# Fitting a minibinder to a Niveibacterium acetyltransferase

The target is a putative acetyltransferase from Niveibacterium, or possibly one domain of it. The site spans strands, loops and helices, mixing charged and hydrophobic side chains.

Target sequence: MNQATMPTAPQLELVAAGPDDVERIEALMQFYNYDLSETCEVRFSEAGSYAIRPKRDYLAQPGTSAYLMRVDGELAGFAIVDAECEHADSDFNLGYFFIARRFRGRGHGSAAVRQLFRLHRGNWEIYHLAANHAAGAFWQRVLAACAVDRLESSARTIHGEACVLFRFKV

Starting 71-residue minibinder: MTRAEKFLETLVEYFRKKGNKEEEKYYEELLEKAKTMTDDERQKLYNESMEEAKRKHPEIDEVLQQLRKGD

Here is the predicted structure of the unmutated complex.
Amino acid sequence: MNQATMPTAPQLELVAAGPDDVERIEALMQFYNYDLSETCEVRFSEAGSYAIRPKRDYLAQPGTSAYLMRVDGELAGFAIVDAECEHADSDFNLGYFFIARRFRGRGHGSAAVRQLFRLHRGNWEIYHLAANHAAGAFWQRVLAACAVDRLESSARTIHGEACVLFRFKV
Amino acid sequence: MTRAEKFLETLVEYFRKKGNKEEEKYYEELLEKAKTMTDDERQKLYNESMEEAKRKHPEIDEVLQQLRKGD
């Protein structure tokens, strides 16, 4: 048992990802892109996969923290927190957050978010495509349940896409 | 560093590597301006600069994709 009491359910654990996990994260990004393609134009290459740029340099940047998600030891997803924020006074941006479909709807997303907030205290930004209503509903529910401070949302154009941006303090 | 500033910095480095001193200087000046802008002004600069860069340099779309989700 680690230094903290394990939740009874869900049994989700964030595991810090290192350089040996770069290819694993890139492979998971295929499934992340598949989910995203429902609301965003993401194109297959002729090889039948999404073009994923190498992520080694991104994952090695100061201020970027990557995590694998494991449910009872089984790989279930990943998250990446970085510092690429819209506002100058923000500390953290949630760059990627992905849970494999089999593990969804069971409280694992909320558990992962709570763990991320314990590890990264400060001024946060999270955004989703405006058309991605499922992501919007998820974040509204989770951020309310976490009782974060000074929660606000706004419409913003990010990378040329209409988005909703949440700002808050943890 | 804000996302807008990261975007402009990426363009500066791209044109530096290509040896395009005119565009390098242009985006360096925009980056310096962005550092003192309000968040709303910076957002406008970011969107206008992105549209302009894509129009003037269609080949740069690959560089811009490294800044997007789904890349």
């Amino acid at each position: 048992m680690n230094q903290a009491t394990m939740p009874t359910a869900p049994q989700l654990e964030l595991v810090a990802a290192g350089p040996d996990d770069v290819e694993r994260i890139e492979a998971l990004m295929q499934f992340y892109n598949y989910d995203l393609s429902e609301t965003c134009e993401v194109r297959f290459s002729e090889a039948g996969s999404y073009a994923i740029r190498p992520k080694r340099d991104y994952l090695a940047q100061p201020g970027t923290s990557a995590y694998l998600m494991r449910v009872d030891g089984e790989l279930a997803g990943f998250a990446i927190v970085d510092a690429e924020c819209e506002h100058a006074d923000s500390d953290f941006n949630l760059g990627y957050f992905f849970i494999a479909r089999r593990f969804r709807g069971r409280g694992h997303g909320s558990a992962a978010v709570r763990q991320l907030f314990r590890l990264h205290r400060g001024n946060w930004e999270i955004y989703h495509l405006a058309a991605n209503h499922a992501a919007g509903a998820f974040w509204q529910r989770v951020l309310a349940a976490c009782a974060v401070d000074r929660l606000e949302s706004s419409a913003r154009t990010i990378h040329g896409e209409a988005c909703v941006l949440f700002r808050f303090k943890v | 560093m804000t996302r807008a500033e990261k975007f402009l910095e990426t363009l500066v480095e791209y044109f530096r590597k290509k040896g395009n001193k005119e565009e390098e200087k242009y985006y360096e000046e925009l980056l310096e301006k962005a550092k003192t802008m309000t968040d709303d002004e910076r957002q406008k600069l970011y969107n206008e600069s992105m549209e302009e860069a894509k129009r003037k340099h269609p080949e740069i779309d690959e560089v811009l994709q490294q800044l997007r989700k789904g890349d």

Every structure and binding effect here, however plausible, is computed rather than measured. Each trial mutates the parent, the best design so far, and only an improvement replaces it.

## Helix 1, helix 3 and the tail

Problem: What does R3W + L67V do?

Solution: It is expected to reduce affinity. In the parent, helix 1's R3 forms a salt bridge with target E86 and hydrogen-bonds to N93, while helix 4's L67 rests against target H159. The variant cannot be placed reliably, and neither mutation is isolated.

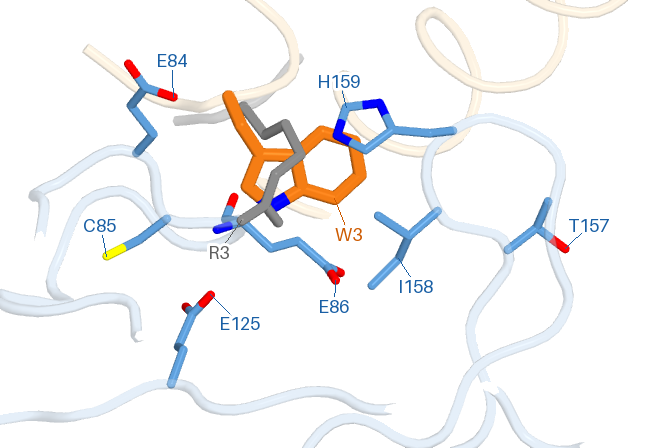
R3W near target E84, C85 and E86, with the old side chain gray, the new one orange and the target blue. Only one of the repeated predictions is pictured each time, with dashes for its possible hydrogen bonds; the discussion ignores those that don't recur across predictions.

Problem: How does E62M + R68P fare?

Solution: The score is about level. Position 62 in helix 4 makes no lasting contact either way. In the tail, proline gives up R68's packing against target H159, but the binder shifts and its D40 pairs with target R156, perhaps compensating.

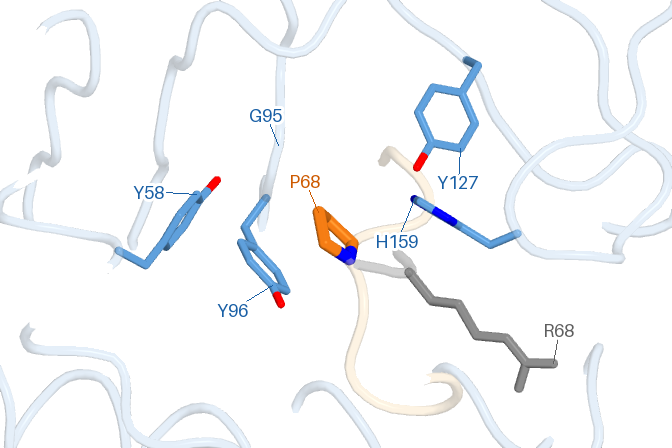
R68P near target G95, Y127 and H159, with the old binder overlaid on the new pose.

Problem: What about D39R?

Solution: It is computed to be strongly unfavorable. D39, in helix 3, hydrogen-bonds to target H87. A long, positive arginine probably cannot preserve that fit, and no dependable binding mode emerges.

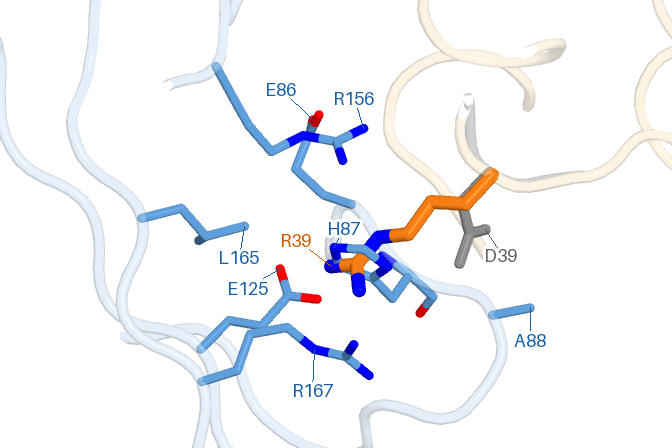
D39R overlaid on the parent's pose, near target H87 and R156.

Problem: Does Q66N + K69F matter?

Solution: Predicted affinity hardly changes. Binder position 66 still contacts target R53. F69 settles against target L36, Y127 and L129, where lysine made only glancing contact, yet the extra packing brings no net gain.

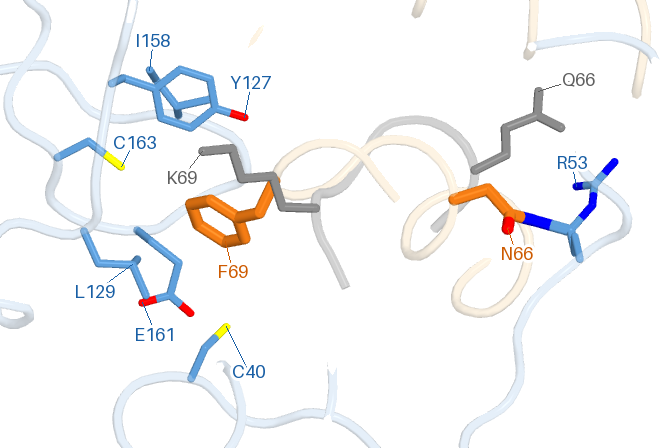
Q66N + K69F near target R53, Y127 and L129.

Problem: What follows from R3L + K69E?

Solution: Binding is far less likely, by the model, and the pose is uncertain. Leucine cannot reproduce R3's salt bridge, while the lightly engaged K69 reverses charge. Either could contribute.

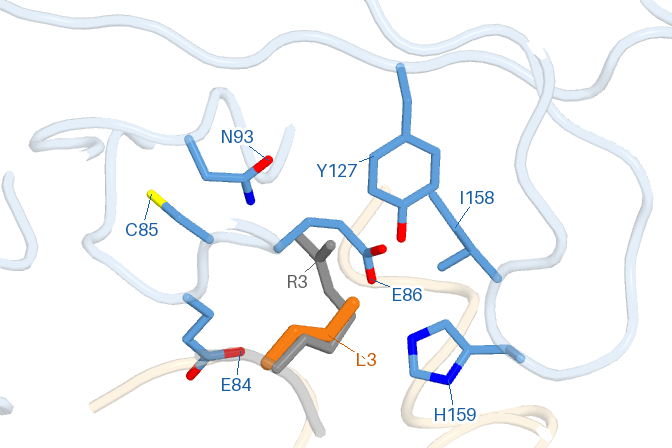
R3L near target E86, N93 and Y127.

Problem: How does D39E + K69F compare?

Solution: It is inferior by the score, with no reliable placement. K69F was tolerated alongside Q66N, so suspicion falls on the longer acid disturbing D39's bond to target H87.

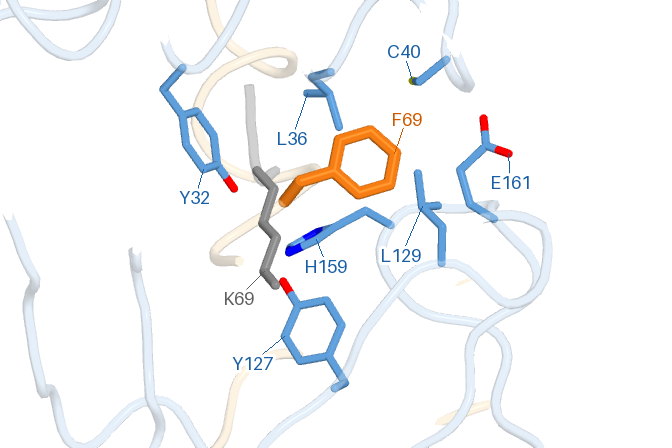
K69F near target L36, Y127 and L129.

Problem: And T2R + R3T?

Solution: The pair is computed to be unfavorable. The parent's T2 touches target A88, and threonine lacks R3's reach and charge. The new contacts are uncertain, but every variant lacking R3 has fallen behind.

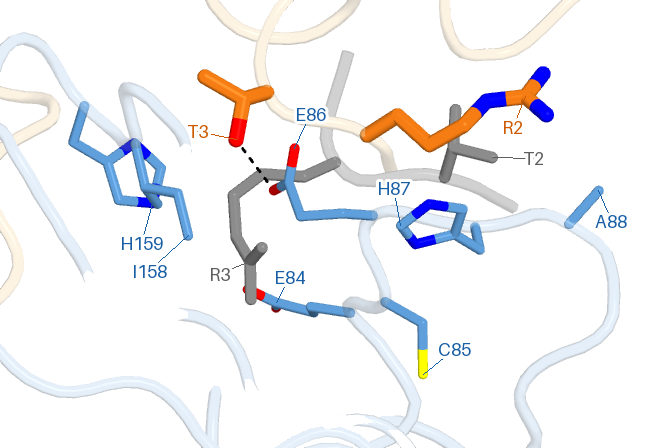
T2R + R3T near target E86, H87 and A88.

## Around target H159 and its neighbors

Problem: What does M50Y + E62Q do?

Solution: It is expected to enhance affinity and becomes the parent. In helix 3, Y50 keeps methionine's packing against target H159, extends to G160 and hydrogen-bonds to the H159 backbone, as a ring tipped with a hydroxyl can. Q62 only grazes target A51, while binder D61 gains a salt bridge with target R43. Either mutation could be responsible.

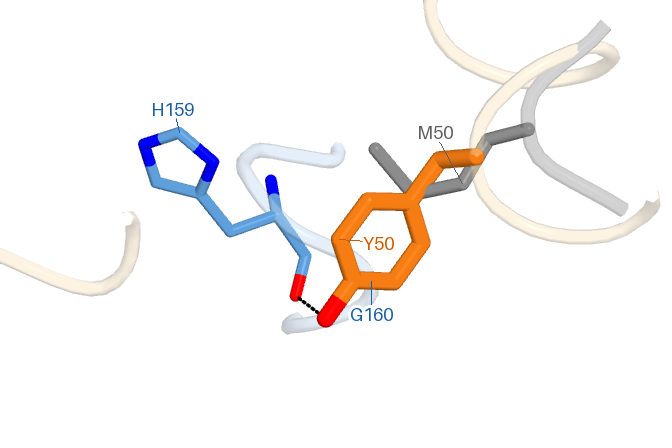
M50Y beside target H159 and G160.

Problem: How does M1R + R68N fare?

Solution: It is inferior by the score. Position 1 stays peripheral. N68 hydrogen-bonds to target E84 but surrenders R68's salt bridge with target E161. Binder D61 and K69 lose salt bridges too, plausibly adding to the cost.

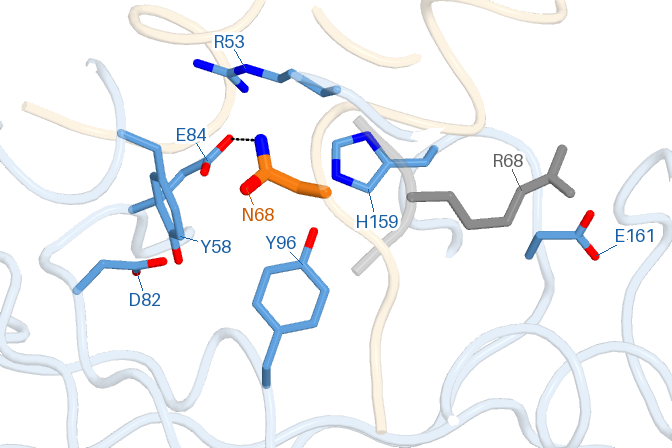
R68N near target E84 and E161.

Problem: Does Q43N + V63S matter?

Solution: It is computed to be neutral. The shorter N43 still touches target E86 but loses a hydrogen bond to the T157 backbone. S63 merely brushes target R53.

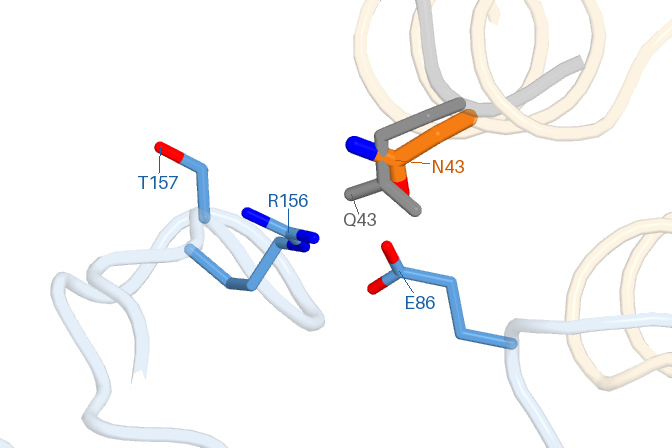
Q43N near target E86, R156 and T157.

Problem: What about N47Y?

Solution: The model makes binding less likely. Both side chains lie against target T157, but binder Q43 loses its contacts with target E86 and T157, and binder D61 its salt bridge. The bulky ring may displace its neighbors.

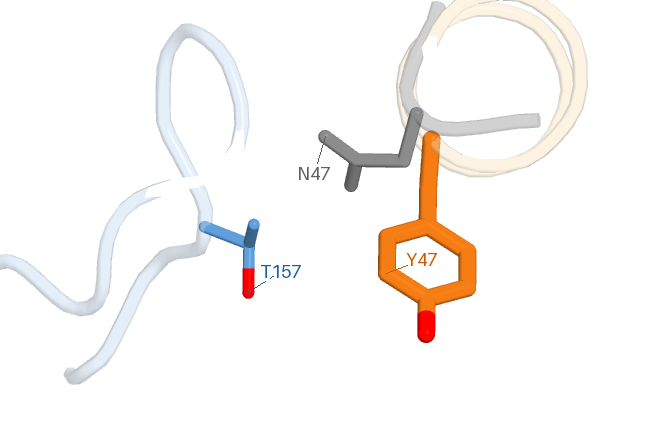
N47Y beside target T157.

## Helices 3 and 4 and the C-terminus

Problem: What follows from Q66S + D71G?

Solution: It is superior by the score and is carried forward. S66 eases away from target R53. G71 leaves aspartate's contacts around target L129 and makes backbone hydrogen bonds with target R53 and K55. Smaller residues may let the tail resettle.

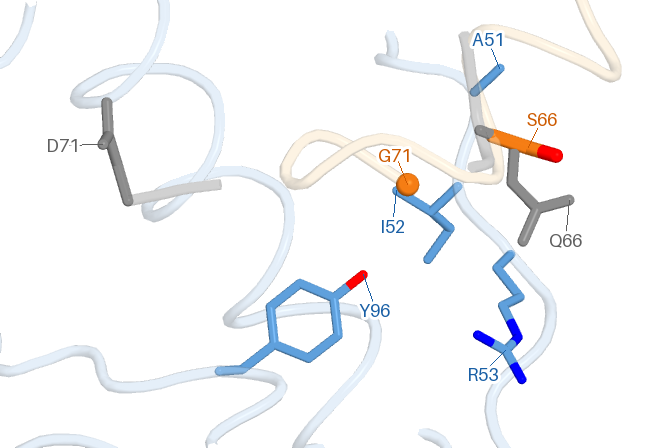
Q66S + D71G near target I52 and R53, with the old binder overlaid on the new pose.

Problem: How does L67K compare?

Solution: It is expected to reduce affinity. Lysine keeps leucine's contacts with target H159 but brings a positive charge near target R53, suggesting repulsion.

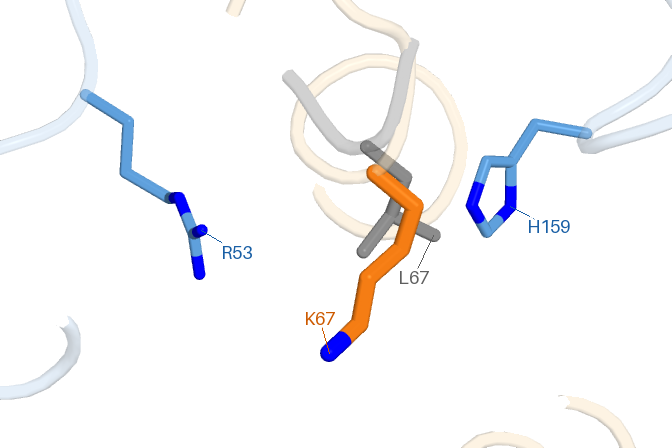
L67K near target R53 and H159.

Problem: What does Y46Q + G71A do?

Solution: The pair is computed to be favorable, giving a new parent. Q46 still touches target H159 without tyrosine's hydrogen bonds, and A71 keeps glycine's backbone bonds. These contacts alone do not explain the gain, though binder N47 adds a hydrogen bond to target T157.

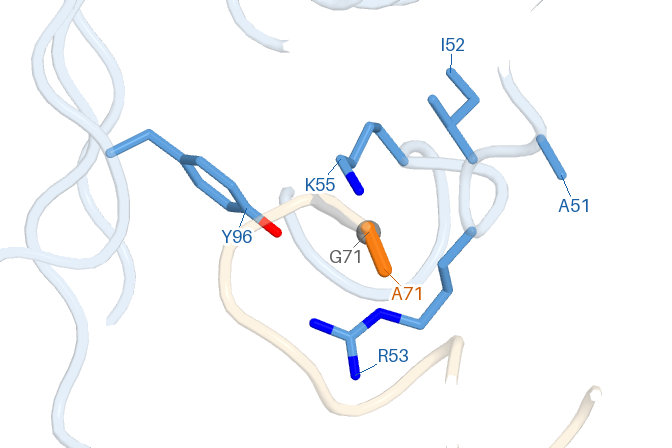
G71A near target R53 and K55.

Problem: And S66D + G70L?

Solution: Predicted affinity holds steady. D66 forms salt bridges with target R53 and K55, and L70 nestles against target L36, Y127 and L129. Losses elsewhere, including binder L67's backbone bond to target H159, may cancel these additions.

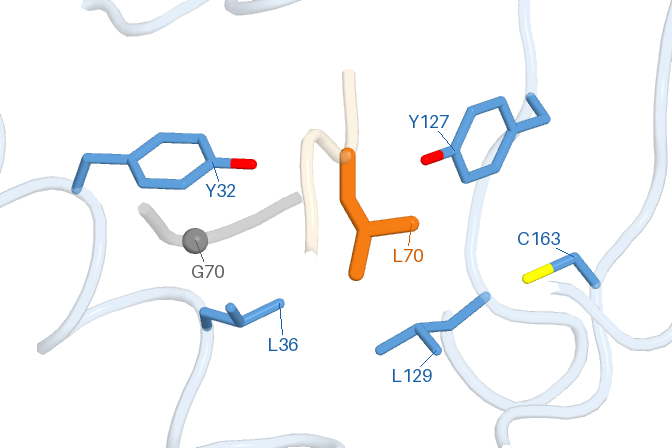
G70L near target L36, Y127 and L129, with the old binder overlaid on the new pose.

Problem: How does D39L fare?

Solution: It is far inferior by the score. Leucine lies against target E86 and H87 but loses aspartate's hydrogen bond to the A88 backbone. Together with the arginine and glutamate variants, this suggests a need for a short, polar acceptor.

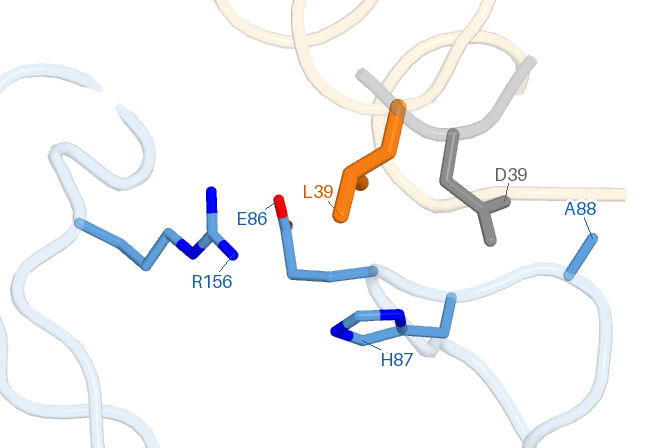
D39L near target E86, H87 and A88.

Problem: What about G70Y?

Solution: Binding is more likely, by the model, and the mutation is kept. Glycine offered only a backbone bond to target N33. Y70 bonds through its backbone to target Y32 and packs against L36, Y127, L129 and C163. Covering this hydrophobic patch probably helps, although leucine reached it without a net gain when paired with S66D.

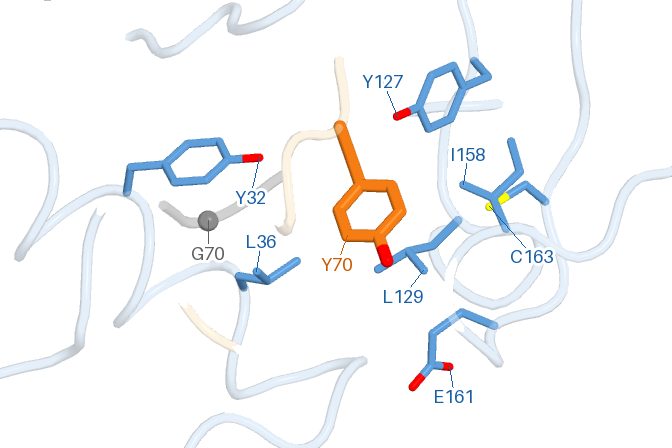
G70Y near target Y32, L36, Y127 and L129, with the old binder overlaid on the new pose.

## The whole interface

The best design, far superior to the start by the score and with a confidently predicted interface, carries Y46Q + M50Y + E62Q + Q66S + G70Y + D71A.

Final sequence: MTRAEKFLETLVEYFRKKGNKEEEKYYEELLEKAKTMTDDERQKLQNESYEEAKRKHPEIDQVLQSLRKYA

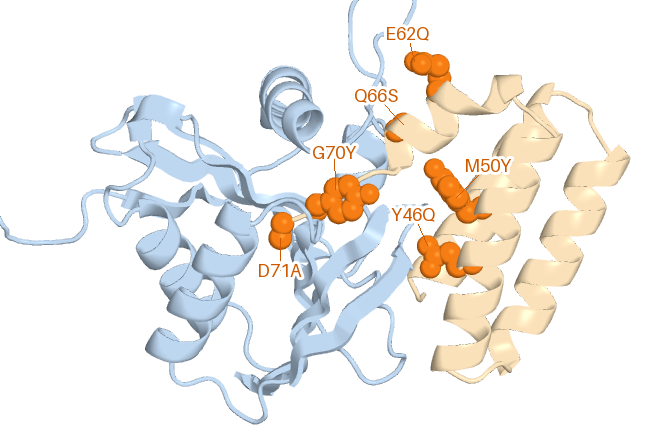
The final complex, with the target pale blue, the binder pale orange and side chains that differ from the start as orange spheres.

The predictions favor two polar anchors on one target loop: arginine at binder position 3, paired with target E86, and aspartate at 39, bonded to target H87 and A88. Along helix 3, they favor amides at 43, 46 and 47 and tyrosine at 50, all hydrogen-bonding around target T157 and H159. In the tail, R68 pairs with target E161, K69 with target D82 and E84, and Y70 covers the hydrophobic patch. Small residues suit 66 and 71, though these, like Q46 and Y50, arrived in paired mutations.

The predictions argue against replacing R3 or D39, adding a bulky ring at 47, or putting a positive charge at 67. Extra contacts alone do not guarantee higher predicted affinity.